Student: The target is a DUF192 domain-containing protein from Sedimenticola, possibly a single domain of it: MLALLLVNLLAGCREVDRITVQVNGVDAQVEVAATPDSRQLGLMYRQQLGDDEGLLMIFAEPKEVSLWMLNTPLPLDVGFFDQQGVLRSVLPMQPDGGERLYHSPPGTLYALEMKQGWFERNALQPGASLRLPYAITGE

The starting design is a 71-residue minibinder: VIFQDEEDVDGLLRIYKNNDKEVEKLIKKIKKRIKNADRDGLPEATKKLLEKILKMLEKKFAERKAEKAAQ

Predicted complex (target, then binder):
Amino acid sequence: MLALLLVNLLAGCREVDRITVQVNGVDAQVEVAATPDSRQLGLMYRQQLGDDEGLLMIFAEPKEVSLWMLNTPLPLDVGFFDQQGVLRSVLPMQPDGGERLYHSPPGTLYALEMKQGWFERNALQPGASLRLPYAITGE
Amino acid sequence: VIFQDEEDVDGLLRIYKNNDKEVEKLIKKIKKRIKNADRDGLPEATKKLLEKILKMLEKKFAERKAEKAAQ
């Protein structure tokens, strides 16, 4: 107990809780943004991510969403998944201070933000299937 | 960062709760984007989204400033 707390303090308190999700069997270690505030924060101010790390946004209901890269210095790709967890669109997003908006298709329930190149490197295209380790509902 | 409804605007204002200058810069950026939308070929749906966001942001920012002034 005490030793674990000391290690976390010495590491600069950068530890972030992640779960493993899969897209067509390819692992990603993701933070989950299932609340309005967490989705709004996203990956703002994040300077580094591991090559298979990212953020999974989960919405309360299927909808169209618009993203921007305000205060987000990491180049990202976003995959938009429908209610059945099927990948419908992948967009590259550039750190432009929020100048551009990036739009999902209708019926989006999940948005997976990964370090740019992740989808292409893993040959993940529309039609790929998202799998969560357990049910998670957006708020 | 997501923009769709009032909760998203509330979240954005909470991120900048102590930085009115950054909110003012954001408002100015959105206004400029809307003003130049036709010249720049911005899709109509995107322009309407920005107008919706701007209206909500300006209203809530003004309410926040009025609340601070009343303290």

Where do they meet?

Tutor: The binder's opening loop runs along the target's Ser66 to Trp68. Helix 1 lies against the target helix spanning Pro36 to Leu41, while helices 2 and 3 reach target loops carrying Trp68, Gly97, Leu101 and His103. Every structure, gain, loss and neutral effect here is a computational estimate, not a measurement.

Student: What does the binder mutation Thr46Asp do to the strength of the complex?

Tutor: It is predicted to strengthen it greatly, giving our working design. In helix 3, aspartate keeps threonine's hydrogen bond and packing with the target's His103 and also touches Leu101. A carboxylate may suit that histidine better. New contacts elsewhere could contribute, including a salt bridge from binder Arg33 to target Glu99.

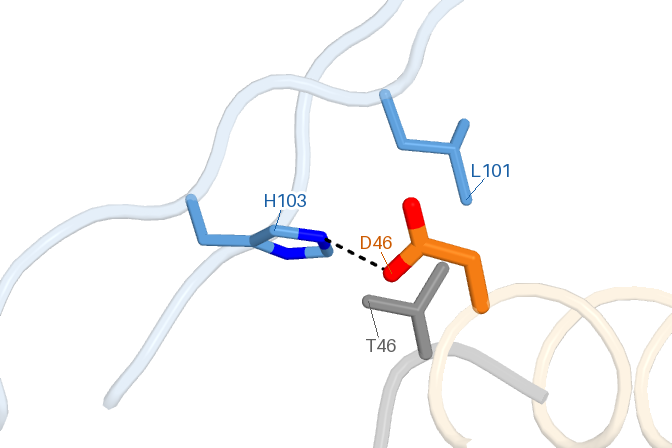
Thr46Asp, with the old side chain gray, the new one orange, and the target's Leu101 and His103 blue. Throughout, dashed lines are the polar contacts of just the one model drawn; the text counts only contacts that most of the models share.

Student: Is the effect of Gly11Ala on affinity positive, negative, or null?

Tutor: Positive, by prediction, so it stays. This helix 1 glycine only grazes the target's Asp37 and Gln40, whereas alanine rests against both and Pro36. Its methyl probably fills a small gap and steadies the helix.

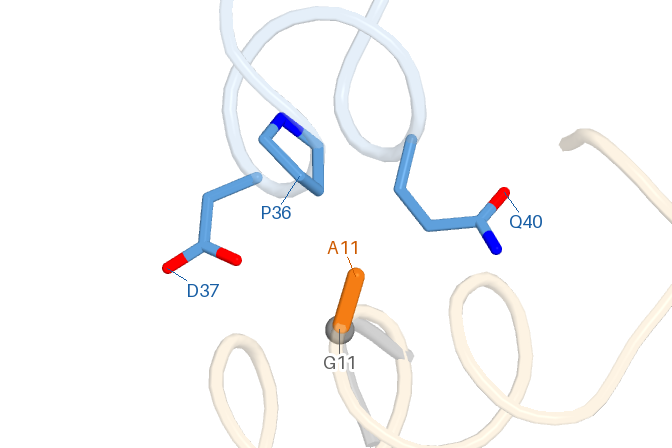
Gly11Ala beside the target's Pro36, Asp37 and Gln40.

Student: Does Ile15Glu strengthen the binder's hold?

Tutor: No, predicted binding gets weaker, so Ile15 remains. From helix 1, isoleucine presses against the target's Gln40 and Leu41, while glutamate merely brushes Leu41, Met44 and Tyr45. A charge likely suits this largely nonpolar patch poorly.

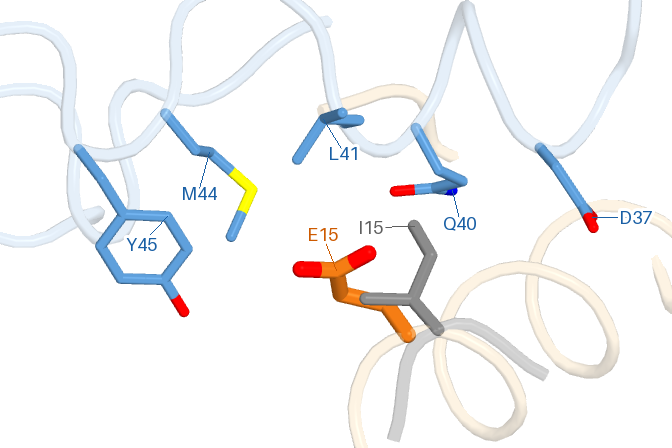
Ile15Glu near the target's Gln40, Leu41, Met44 and Tyr45.

Student: Can Ile30Met be regarded as beneficial for engaging the target?

Tutor: No, it is computed to be inconsequential and is dropped. Both hydrophobic side chains reach the target's Trp68 from helix 2.

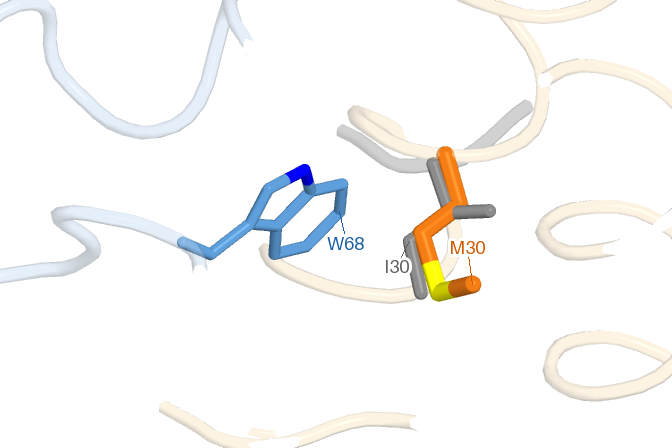
Ile30Met beside the target's Trp68.

Student: Is Glu7Asp predicted to improve on the working design?

Tutor: No, it is roughly equal, so Glu7 stays. This helix 1 glutamate touches the target's Pro36 and forms a salt bridge with Arg39. The shorter aspartate keeps no lasting contact, suggesting those interactions add little.

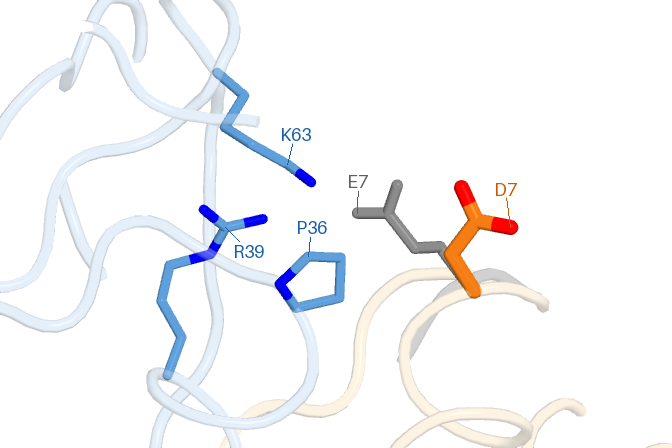
Glu7Asp with the target's Pro36, Arg39 and Lys63.

Student: What does Leu50Phe do to the complex?

Tutor: It strengthens the modelled complex and is carried forward. In helix 3, leucine touches the target's Leu101, while phenylalanine reaches Trp68 too. Binder residues Phe3 and Leu49 also settle against the target's Leu101, so the ring may help organize a hydrophobic cluster.

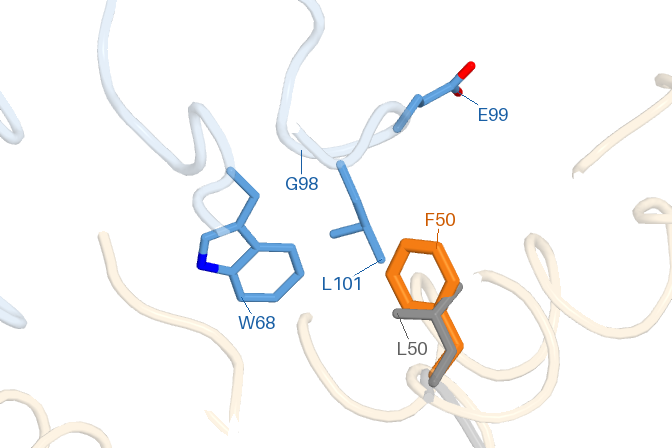
Leu50Phe near the target's Trp68 and Leu101.

Student: Is Ala11Glu positive, negative, or null for affinity?

Tutor: Negative in the prediction, so alanine stays. Glutamate touches the same target residues, Pro36, Asp37 and Gln40, but binder Arg14 loses its salt bridge to the target's Asp37. Extra bulk and a negative charge beside that aspartate are plausible causes.

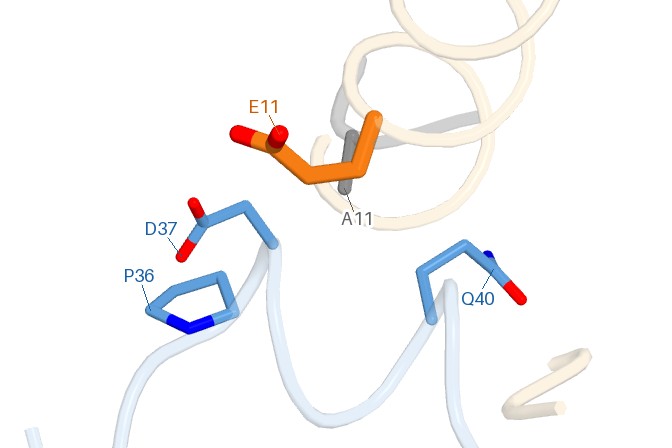
Ala11Glu with the target's Pro36, Asp37 and Gln40.

Student: Does Val1Gly/Ile2Val/Asp8Ser strengthen the hold on the target?

Tutor: Yes, predicted binding strengthens, and all three join the working design. In the opening loop, Gly1 sheds valine's packing against the target's Gln40, Met44 and Trp68 but keeps the backbone hydrogen bond with Trp68. Binder Val2 still touches the target's Arg39 and Phe59, though no longer Met57. In helix 1, Ser8 preserves aspartate's backbone hydrogen bond to the target's Gln40. Smaller residues may ease crowding, but this trial cannot assign individual credit.

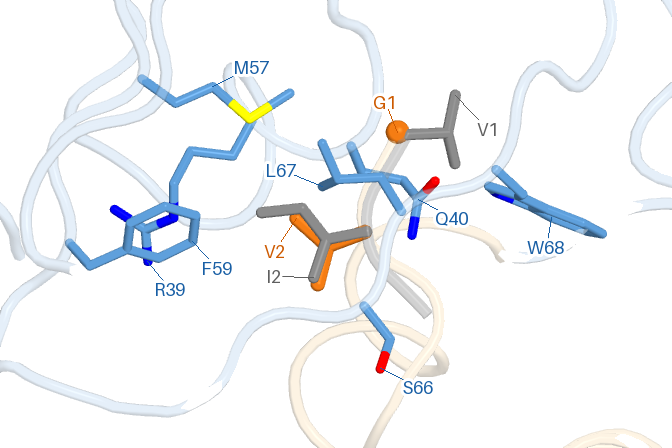
Val1Gly/Ile2Val near the target's Arg39, Gln40, Met57, Phe59 and Trp68.

Student: Can Phe3Val be considered beneficial?

Tutor: No, its modelled effect is inconsequential, so Phe3 remains. Valine keeps the backbone hydrogen bond with the target's Ser66 and the contact with Trp68, trading Leu101 for Leu67. The ring seems dispensable at this loop position.

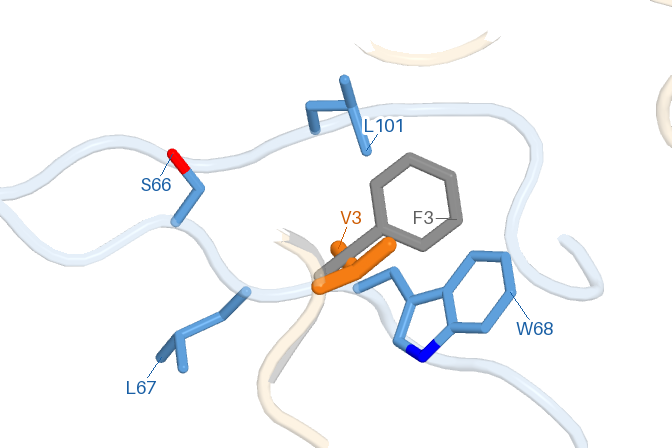
Phe3Val with the target's Ser66, Leu67, Trp68 and Leu101.

Student: Is Arg33Glu expected to be an improvement?

Tutor: No, it comes out roughly equal and is not kept. From helix 2, arginine hydrogen-bonds to the backbone of the target's Glu99. Glutamate still touches that residue but brings like charges together. The contacts don't explain why this is tolerated.

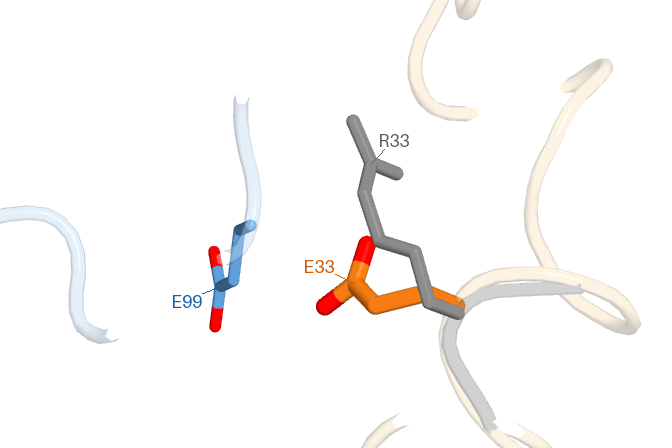
Arg33Glu beside the target's Glu99.

Student: What does Lys29Arg do to binding strength?

Tutor: Nothing notable is predicted, so Lys29 stays. Both basic residues hydrogen-bond from helix 2 to the backbone of the target's Gly97, and arginine's extra packing there apparently adds little.

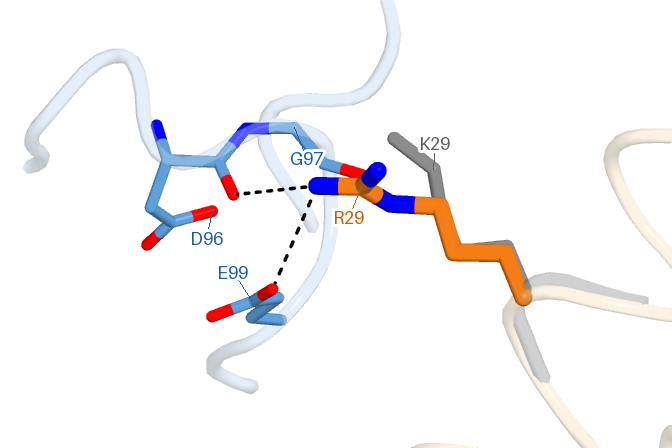
Lys29Arg near the target's Asp96, Gly97 and Glu99.

Student: Is the effect of Lys48Glu positive, negative, or null?

Tutor: Null, as computed, and Lys48 remains. Neither residue makes sustained contact with the target from this helix 3 position, probably explaining the indifference to charge.

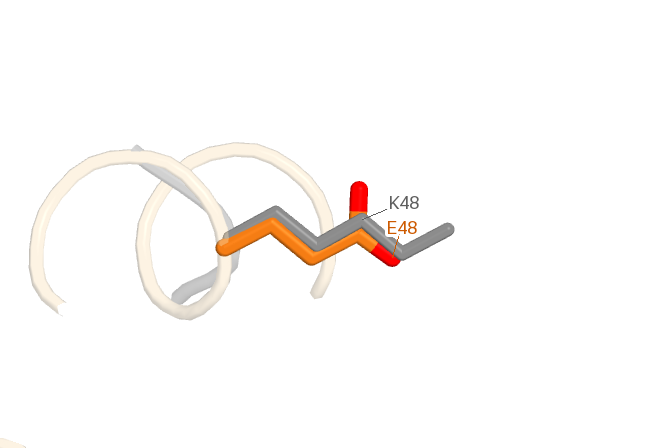
Lys48Glu, with no target residue close enough to show.

Student: Does Val2Ile tighten the binder's grip?

Tutor: No, predicted binding stays roughly where it is, so Val2 is retained. Isoleucine regains the target's Met57 alongside Arg39 and Phe59. This reversal suggests that the triple mutation's gain owes more to binder position 1, position 8, or both.

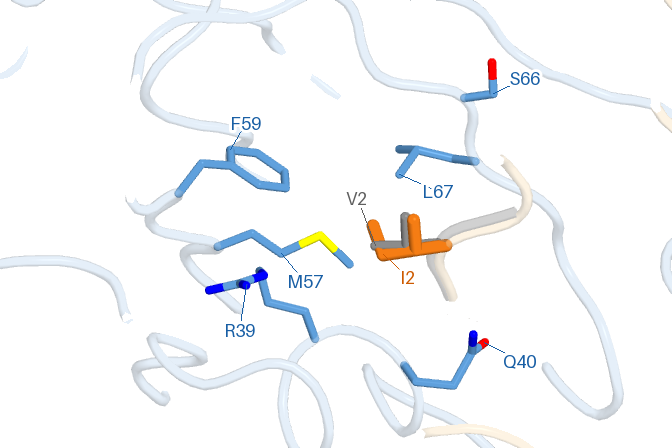
Val2Ile with the target's Arg39, Met57 and Phe59.

Student: Can Phe3Trp be regarded as beneficial for engagement?

Tutor: No, it is predicted to be detrimental and is dropped. Tryptophan keeps the target's Ser66 and Trp68 as partners but loses Leu101, and binder Gln4 loses its hydrogen bond to the target's Ser66 backbone. Since valine is tolerated, the larger ring may be displacing the loop.

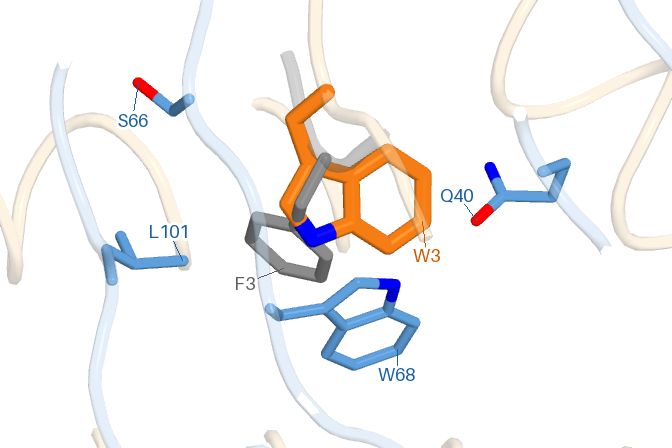
Phe3Trp near the target's Ser66, Trp68 and Leu101.

Student: Is Gly1Leu predicted to improve on the working design?

Tutor: No, it is a step backward, so Gly1 stays. Leucine keeps the backbone hydrogen bond and adds packing against the target's Gln40, Met44, Trp68 and Leu70, while binder Leu12 loses touch with that tryptophan. More contact need not mean a better fit: a bulky residue may crowd this spot, consistent with the gain in the trial that removes Val1.

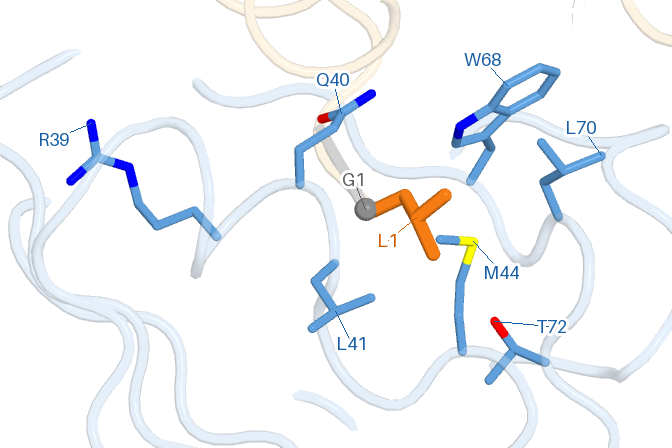
Gly1Leu among the target's Gln40, Met44, Trp68 and Leu70.

Student: What does Phe50Lys do to the strength of the complex?

Tutor: Nothing notable in the prediction, so Phe50 remains. In the working design, phenylalanine now rests only on the target's Leu101. Lysine keeps that contact and hydrogen-bonds to the target's Glu99 backbone. Its long chain and polar tip may compensate for the ring, so aromaticity does not appear essential.

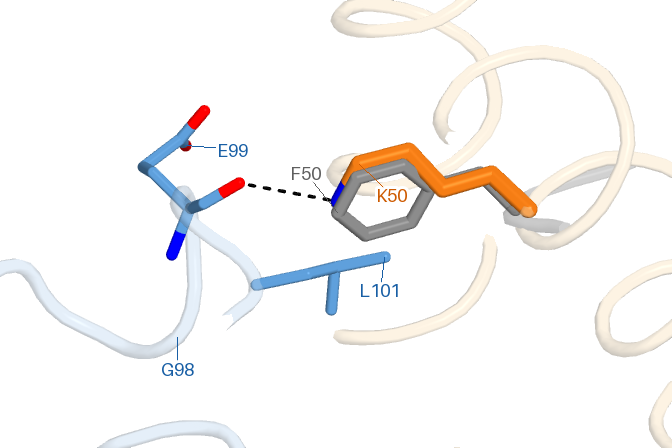
Phe50Lys beside the target's Gly98, Glu99 and Leu101.

Student: Is the effect of Glu7Gln on affinity positive, negative, or null?

Tutor: Null, as modelled, and Glu7 stays. Glutamine still touches the target's Pro36 and replaces the salt bridge to Arg39 with a hydrogen bond. As with aspartate, that bridge looks optional.

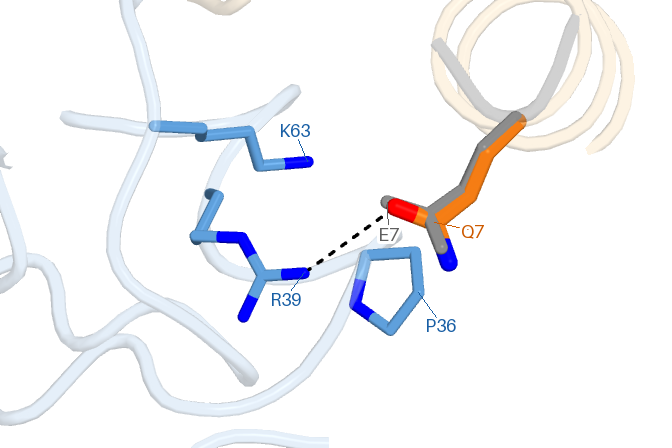
Glu7Gln with the target's Pro36, Arg39 and Lys63.

Student: Which design comes out best overall?

Tutor: The one carrying Val1Gly/Ile2Val/Asp8Ser/Gly11Ala/Thr46Asp/Leu50Phe, predicted to bind far better than the start, with a confidently modelled interface.

Its sequence is: GVFQDEESVDALLRIYKNNDKEVEKLIKKIKKRIKNADRDGLPEADKKLFEKILKMLEKKFAERKAEKAAQ

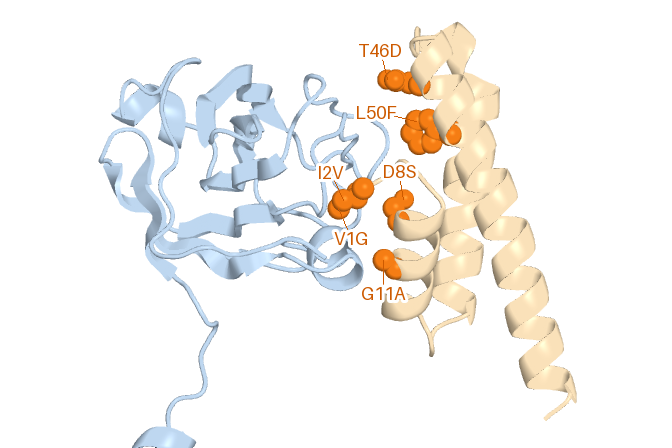
The final complex, with the target pale blue, the binder pale orange, and side chains that differ from the start as orange spheres.

Student: What does this target want from a binder?

Tutor: The predictions favor a compact opening loop whose backbone pairs with the target's Ser66 and Trp68. That means glycine at binder position 1, valine or isoleucine at 2, and phenylalanine or valine at 3. Against the target helix, they favor a small alanine at binder position 11 and a hydrophobic isoleucine at 15.

In helix 3, they favor Asp46 facing the target's His103, and phenylalanine or lysine at binder position 50 against the target's Leu101. Binder positions 7, 29, 30, 33 and 48 tolerate the substitutions tried. The predictions argue against bulky leucine at 1, tryptophan at 3, and glutamate at 11 or 15.